# A nanobody interface on ribosomal protein bL21

The binder covers a surface of large ribosomal subunit protein bL21 from Solirubrobacter that consists mostly of β-strands, together with the N-terminus and a short loop. It is a nanobody (VHH) of 122 residues and reaches this surface with its three CDR loops and part of its framework. All structures and binding effects described here come from prediction, and none from laboratory measurement.

Target sequence: MSYAVIKTGGKQYRVIEGQTLLIERLPDDVGATVALQPLLLAADGADAVFEGDGLANASVQAEIVAHERGPKLRVFKFKPKRGYKRRTGHRQELTRIRITSIG

Starting nanobody: QVQLQESGGGLVQAGGSLRLSCAASGTIFYIINMGWYRQAPGKEREFVATIDDLGYTAYADSVKGRFTISRDNAKNTVYLQMNSLKPEDTAVYYCAVTLYLPDSSWGNDIYWGQGTQVTVSS

A model of the two together, with the target as the first chain:
């Protein structure tokens, strides 16, 4: 099974075919297919590829499933228990995607 | 920190049925996606079915109409009902979950179970 690592919205995601993810909001419409550039490709029994023509010619294809707000989060810096401004739920603007192919 | 416990595998005759279960436990904030993958001897691990937290499902073409995925969010458990089993369904079946990871440079990540053997005899 091949997997990839993608970077979008300042975060990294380990992805496999068929997976559903919540990533930072993309501008594309629901139903669109988008190509995401991998930072790394790997397959069982093969070395990871993170440079060169193999990676440059690779893509991660995904379908835009929905645009939504994520689950409520608490965002802590240095973990202050008394950060009362952050006790209300924070919900990020997210895009739900499904990985349709890697490679 | 996250553990996946698969069960329900075994030996069954062709045309038979099995129901796989996979329960997730440990430190879990939010499970986006739960799914099943399988690996037959000498082959690559392949996608079988997934279900997300909203109930959207996807199936590999080879199992459509025979397999049904469902989940119980209160129990963090995913199920795979496998009907009309064929010898080519023989494989180790792996549970996989996608967790949403707040406060991480990783937005989501995937966790795998140990696998459960399904053997379909003719």
């Amino acid at each position: 099974m091949s997997y990839a690592v993608i970077k979008t919205g300042g975060k990294q995601y380990r992805v496999i075919e068929g997976q559903t993810l919540l990533i930072e909001r993309l501008p594309d419409d629901v139903g669109a297919t988008v190509a995401l550039q991998p930072l790394l490709l790997a397959a069982d029994g093969a070395d990871a590829v993170f440079e060169g023509d193999g990676l440059a010619n690779a893509s991660v294809q995904a379908e835009i499933v929905a645009h939504e707000r994520g689950p409520k989060l608490r965002v802590f810096k240095f973990k202050p228990k008394r950060g009362y401004k952050r006790r209300t739920g924070h919900r990020q603007e997210l895009t739900r995607i499904r990985i349709t192919s890697i490679g | 920190q996250v553990q996946l416990q698969e069960s329900g595998g075994g030996l069954v005759q062709a045309g038979g049925s099995l129901r796989l279960s996979c329960a997730a436990s440990g430190t879990i904030f939010y499970i986006i996606n739960m799914g099943w993958y399988r690996q037959a001897p000498g082959k690559e691990r392949e996608f079988v079915a997934t279900i997300d937290d909203l109930g959207y499902t996807a199936y590999a073409d080879s199992v459509k109409g025979r397999f049904t995925i469902s989940r119980d969010n209160a129990k963090n458990t995913v199920y795979l009902q496998m009907n009309s089993l064929k010898p080519e369904d023989t494989a180790v079946y792996y549970c996989a979950v996608t967790l949403y990871l707040p406060d991480s440079s990783w937005g989501n990540d995937i966790y795998w179970g140990q696998g459960t053997q399904v053997t379909v005899s003719s």

Residues are numbered sequentially along each chain, without an antibody numbering scheme. Every change is in the binder. Each mutant is built from and compared with the reference, meaning the best design up to that point.

## CDR3 and CDR2 along the target strands

The first mutant is W106H, which is predicted to enhance binding. In CDR3, the tryptophan lies against target V5, Q12, Y13 and R14, whereas the smaller histidine only grazes Q12. The salt bridge from binder D109 to target R14 also disappears, while binder F47 gains contact with target E17 and binder N108 with target L21. The contacts do not readily explain the improvement. W106H is carried forward in the new reference.

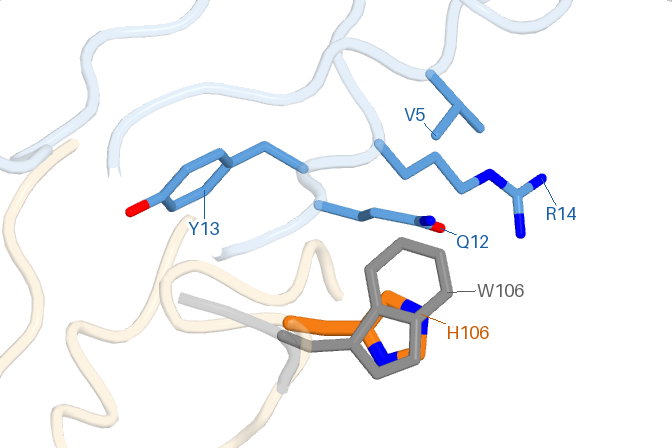
W106H beside target V5, Q12, Y13 and R14, with the old side chain in gray, the new one in orange and target residues in blue. In every panel, a dashed line is a polar contact in that particular model; the text counts only contacts that most of the models share.

T50A+N108K is probably a far worse binder, and the prediction cannot place it reliably on the target. In the reference, T50 of CDR2 hydrogen-bonds to the backbone of target G18, and N108 of CDR3 touches target L21. Alanine removes the hydroxyl and lysine brings a charge toward a hydrophobic residue, so either could be responsible.

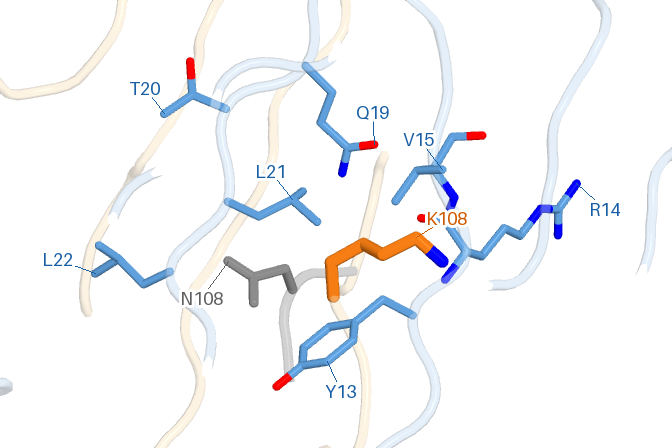
N108K laid onto the earlier design's pose, with target Y13, R14, V15 and Q19 through L22.

## The patch around target T20 and R96

For N33D, predicted affinity stays about level. N33 of CDR1 rests against target T20 and hydrogen-bonds to it; aspartate keeps the contact and bonds to the T20 backbone. A polar group of similar size appears to serve equally well, and the reference retains asparagine.

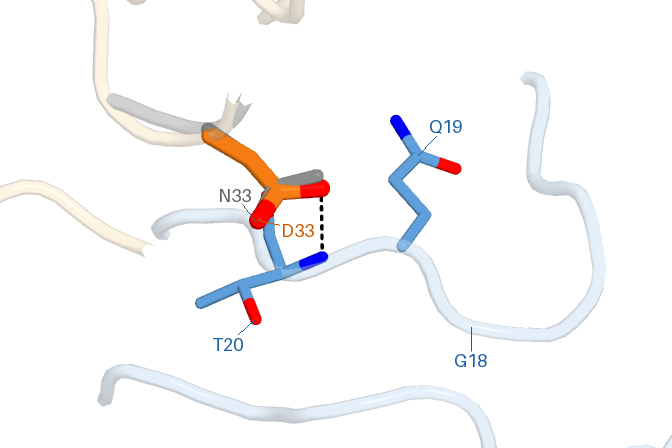
N33D with target G18, Q19 and T20.

The computed outcome for D53G+D103Y is a loss. Glycine removes the salt bridge between D53 of CDR2 and target R96. In CDR3, tyrosine settles against target L73, which D103 scarcely reaches. The lost charge pair may outweigh this added packing, although the mutant does not separate the two changes. Neither is kept.

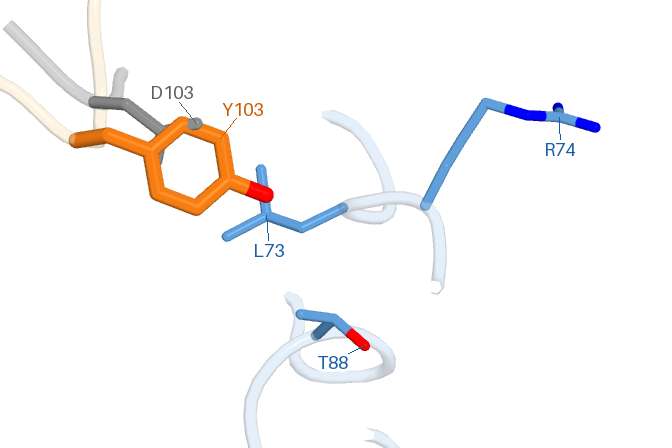
D103Y with target L73, R74 and T88.

The next mutant, I32T, is predicted to leave binding essentially unaffected. I32 of CDR1 lies across target T20, L22 and R96, and the smaller threonine retains only L22. Its methyl group may preserve enough of the nonpolar contact. Isoleucine stays in the reference.

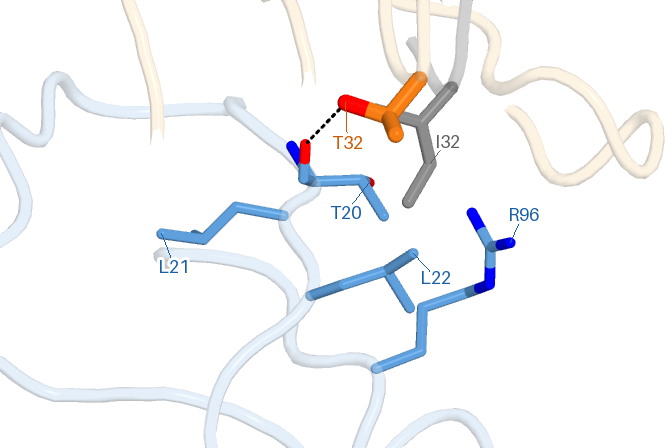
I32T with target T20, L21, L22 and R96.

## Binder positions 108 and 33

N108Y is expected to be a better binder. Where asparagine touches only target L21, tyrosine lies against both Y13 and L21 and hydrogen-bonds to the backbone of L22. An aromatic ring plausibly suits this pair of aromatic and aliphatic neighbours, even though binder P102 loses a backbone hydrogen bond to target K11. The reference now carries W106H+N108Y.

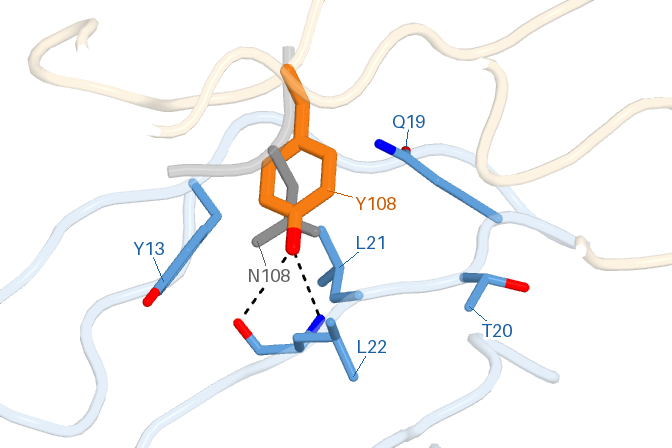
N108Y with target Y13 and Q19 through L22.

With N33L, predicted affinity falls sharply. Leucine touches target Q19 and T20 but cannot make the asparagine's side-chain hydrogen bond to T20. Binder I32 and D52 also lose their packing against T20, and binder T50 its packing against target G18. A nonpolar group here seems to disturb the fit of both CDR1 and CDR2.

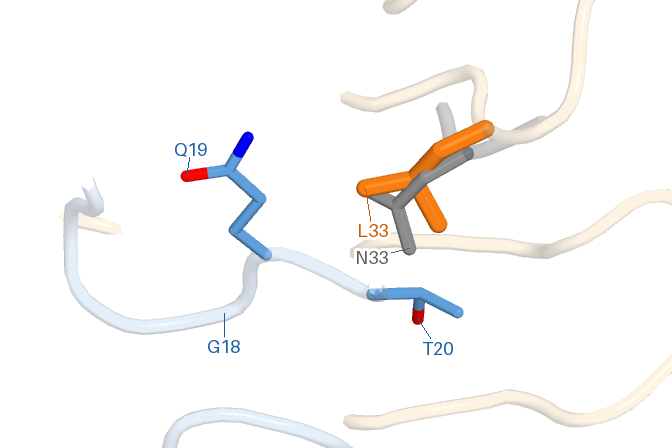
N33L with target G18, Q19 and T20.

The modelled outcome for N33R is a large loss, with no dependable bound arrangement. Arginine can donate hydrogen bonds, but it is probably too long for the space that asparagine occupies against target T20.

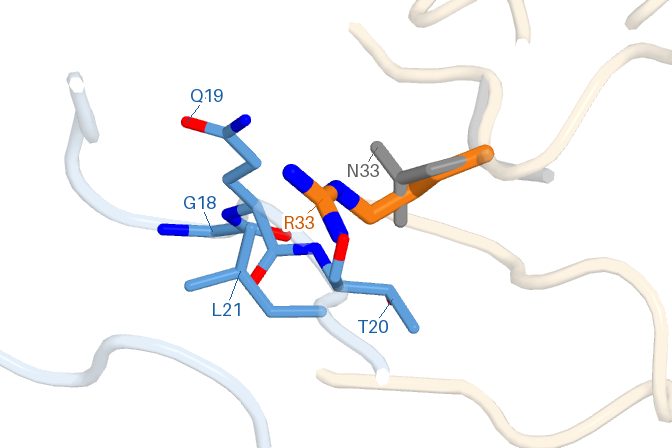
N33R laid onto the earlier design's pose, with target G18 through L21.

Y108F is examined next, and its predicted binding is about the same as that of the reference. Phenylalanine keeps the contacts with target Y13 and L21 and rests against L22 without the hydrogen bond. This suggests that the ring matters more than the hydroxyl. Tyrosine is retained.

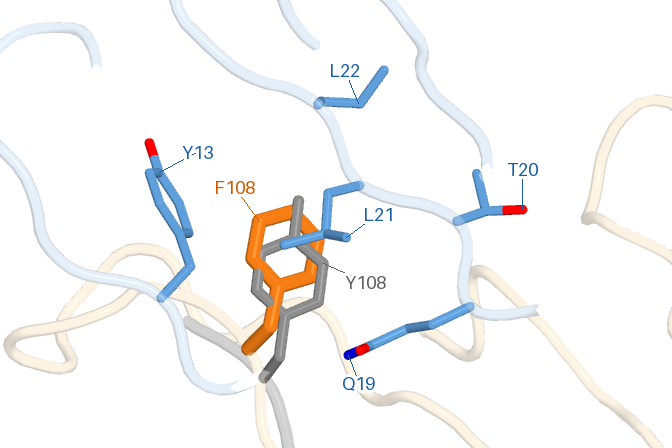
Y108F with target Y13 and Q19 through L22.

## CDR2 and the strand from target Q19 to L22

T50Q+L54D is probably a much worse binder, and it docks in a different orientation. In the reference, binder T50 bonds to the backbone of target G18 and L54 of CDR2 lies against target R96. In the mutant, Q50 bonds to the backbone of target H67 and D54 forms a salt bridge with target K72. These contacts belong to another binding mode, and the loss cannot be assigned to either change alone.

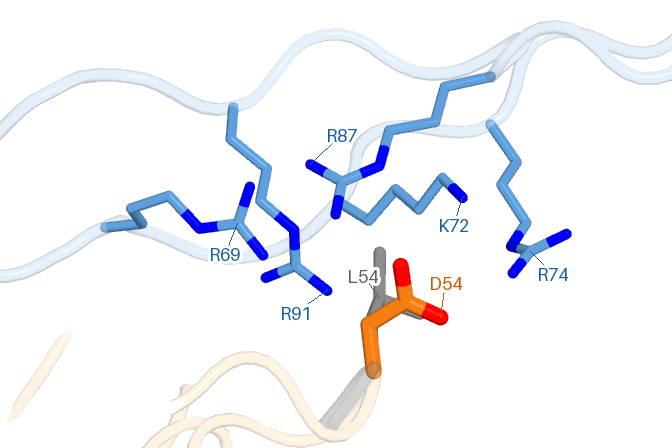
L54D, with the old binder laid onto the new pose, beside target R69, K72, R74, R87 and R91.

For N33H, computed affinity drops steeply. Histidine hydrogen-bonds to the backbone of target T20, but the asparagine's packing there is lost and the binder adopts another pose. Taken with the aspartate, leucine and arginine mutants, this implies that position 33 needs a side chain that is both small and polar.

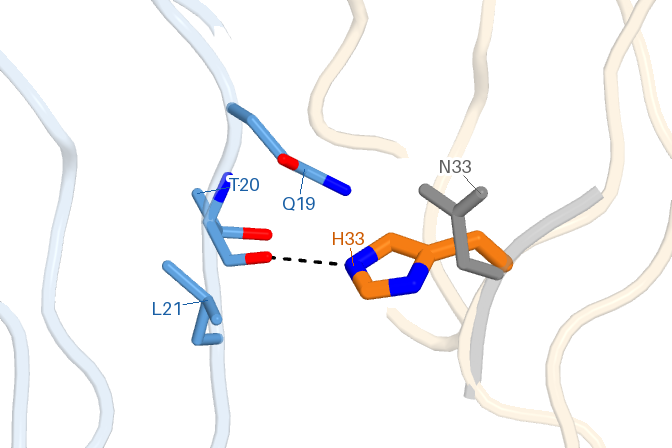
N33H, with the old binder laid onto the new pose, beside target Q19, T20 and L21.

The predicted outcome for Y108W is a loss. Tryptophan contacts target Y13, L21 and L22 and gives up the backbone hydrogen bond to L22. Phenylalanine does the same at no evident cost, so the missing bond is an unlikely explanation. The larger indole may simply fit less well.

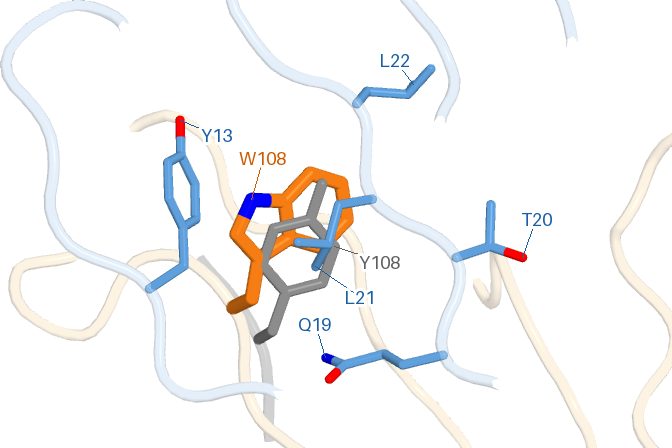
Y108W with target Y13 and Q19 through L22.

Here the change is L54E, and predicted binding is greatly diminished. The leucine's contact with target R96 gives way to a complex with no reliable placement. An acid might seem a natural partner for arginine, but binder D52 and D53 already pair with R96. Another negative charge may repel them while removing useful nonpolar packing, which would also fit the earlier mutant containing L54D.

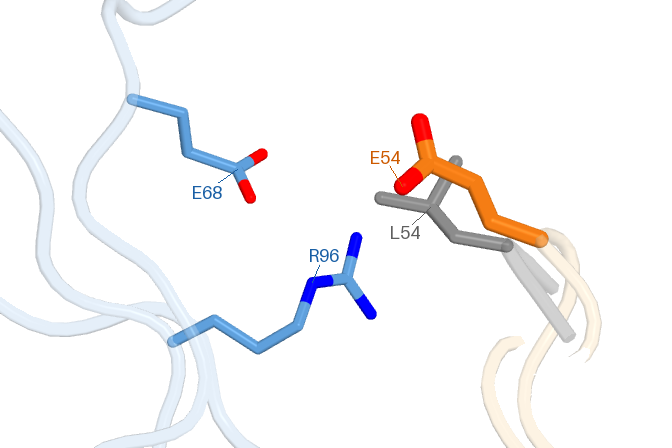
L54E laid onto the earlier design's pose, with target E68 and R96.

Y108R is likely to bind far more weakly. The tyrosine's contacts with target Y13, L21 and L22 vanish, arginine finds no stable partner, and the binder shifts. A long, positively charged side chain appears ill suited to this largely hydrophobic site, consistent with the earlier mutant containing N108K.

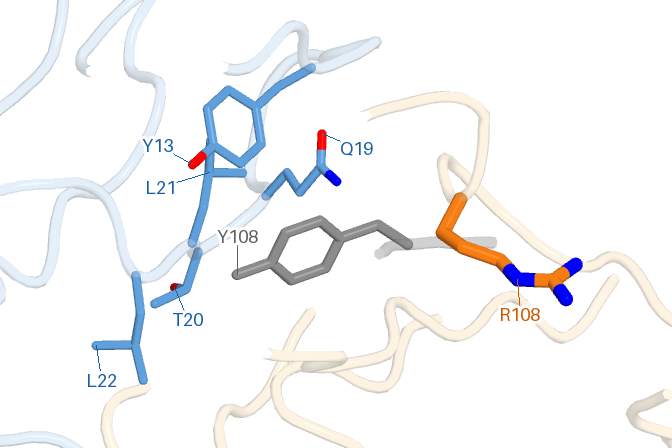
Y108R with target Y13 and Q19 through L22.

## The CDR contacts from target V5 to R98

For T50N+T98N, predicted affinity falls. N50 preserves the threonine's packing and backbone hydrogen bond at target G18, and N98 in CDR3 meets target Q19 more fully than T98 does. However, binder I32 loses contact with target T20 and binder I110 with Q19. The cost may lie in these neighbours, but its source is unresolved and neither change is kept.

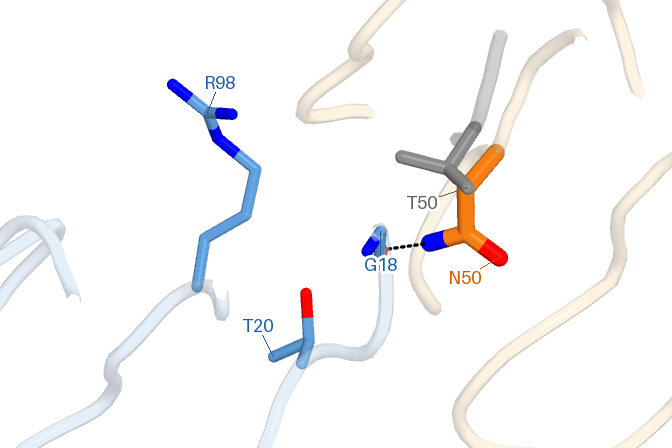
T50N with target G18, T20 and R98.

The computed result for D53E is roughly neutral. Glutamate maintains the salt bridge to target R96, suggesting that the charge matters more than the exact length of the side chain. The reference keeps aspartate.

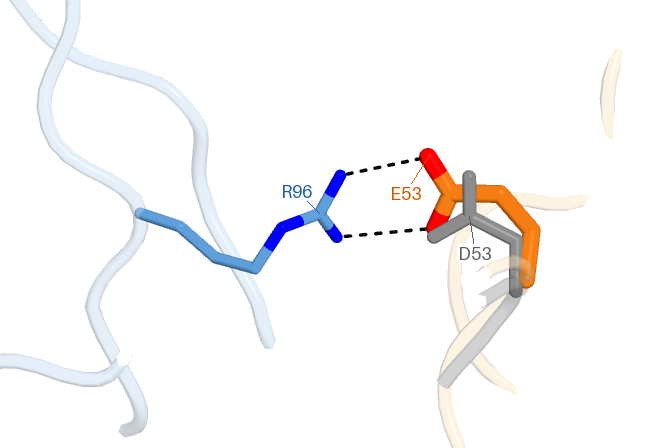
D53E with target R96.

H106F+I110V is predicted to enhance binding. Histidine only brushes target Q12 and Y13, while phenylalanine lies against V5, Q12, Y13 and R14. Also in CDR3, valine keeps the isoleucine's contact with target I16 but loses Q19, which binder N33 and T98 now pack against.

The starting tryptophan reaches the same target residues as phenylalanine yet fares worse than histidine, so coverage alone is not the explanation. A single ring may fit more comfortably, but the gain belongs to the pair of changes, and both enter the reference.

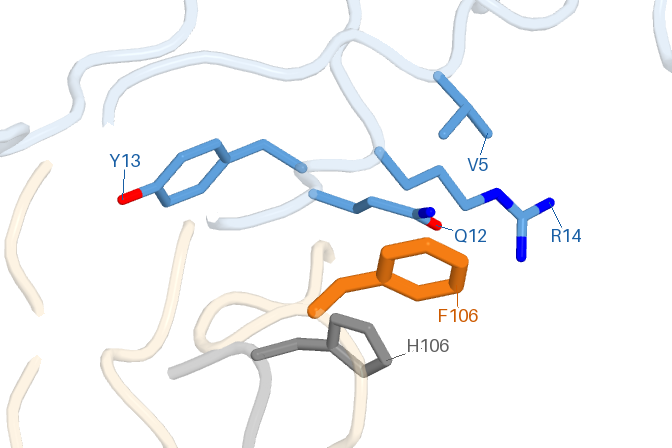
H106F with target V5, Q12, Y13 and R14.

T50H is probably a far worse binder. Histidine keeps the hydrogen bond to the backbone of target G18 and adds packing against G18 and target R98. Meanwhile, binder N33 loses contact with target Q19 and F106 with target V5. The ring may be too bulky to let the rest of the interface seat properly.

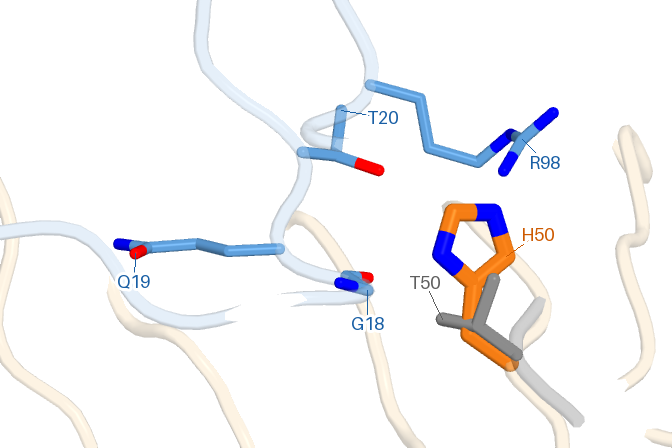
T50H with target G18, Q19, T20 and R98.

With I32E, predicted affinity falls markedly. Isoleucine lies against target T20 and L22, whereas glutamate makes only glancing contact with T20 and L21. Binder Y37 also loses its contact with target M1. Since threonine is tolerated, the likely problem is a charged side chain on a patch that favors nonpolar contact.

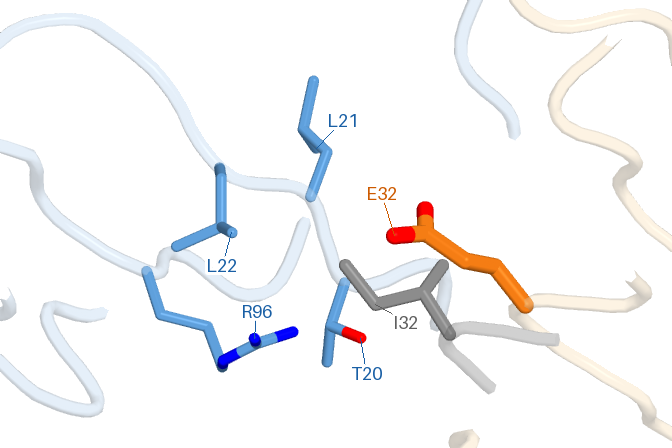
I32E with target T20, L21, L22 and R96.

## The complete interface

The best design overall comes from the H106F+I110V mutant and differs from the start by W106F+N108Y+I110V, all in CDR3. Its predicted binding is far better than that of the starting nanobody, and its interface is modelled with confidence.

Final nanobody: QVQLQESGGGLVQAGGSLRLSCAASGTIFYIINMGWYRQAPGKEREFVATIDDLGYTAYADSVKGRFTISRDNAKNTVYLQMNSLKPEDTAVYYCAVTLYLPDSSFGYDVYWGQGTQVTVSS

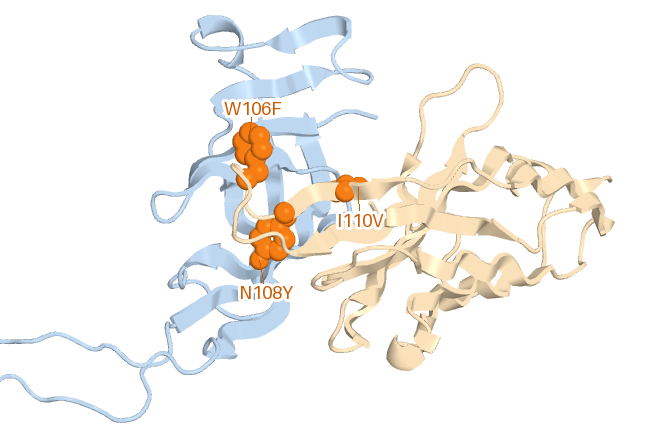
The whole final complex, with the target in pale blue, the binder in pale orange and the side chains that differ from the start as orange spheres.

In CDR3, the predictions favor a six-membered aromatic ring at binder position 108, against target Y13 and L21. They also favor phenylalanine at 106, over target V5 and Q12 through R14, in combination with valine at 110 beside target I16. Tryptophan is disfavored at both 106 and 108, as is a positive charge at 108.

Along target G18 through L22, the predictions favor compact side chains: isoleucine or threonine at binder position 32, asparagine or aspartate at 33, and threonine at 50. No mutant replacing T50 matches its reference, although only histidine is tested alone. Around target R96, the preferred arrangement is D52, either acid at 53 and leucine at 54. Framework residues Y37, R45, F47 and W112 cover target M1 and I16 through G18, but their preferences are untested.

The main features to avoid are bulk at binder positions 33 and 50, a nonpolar side chain at 33, and an acid at 32 or 54.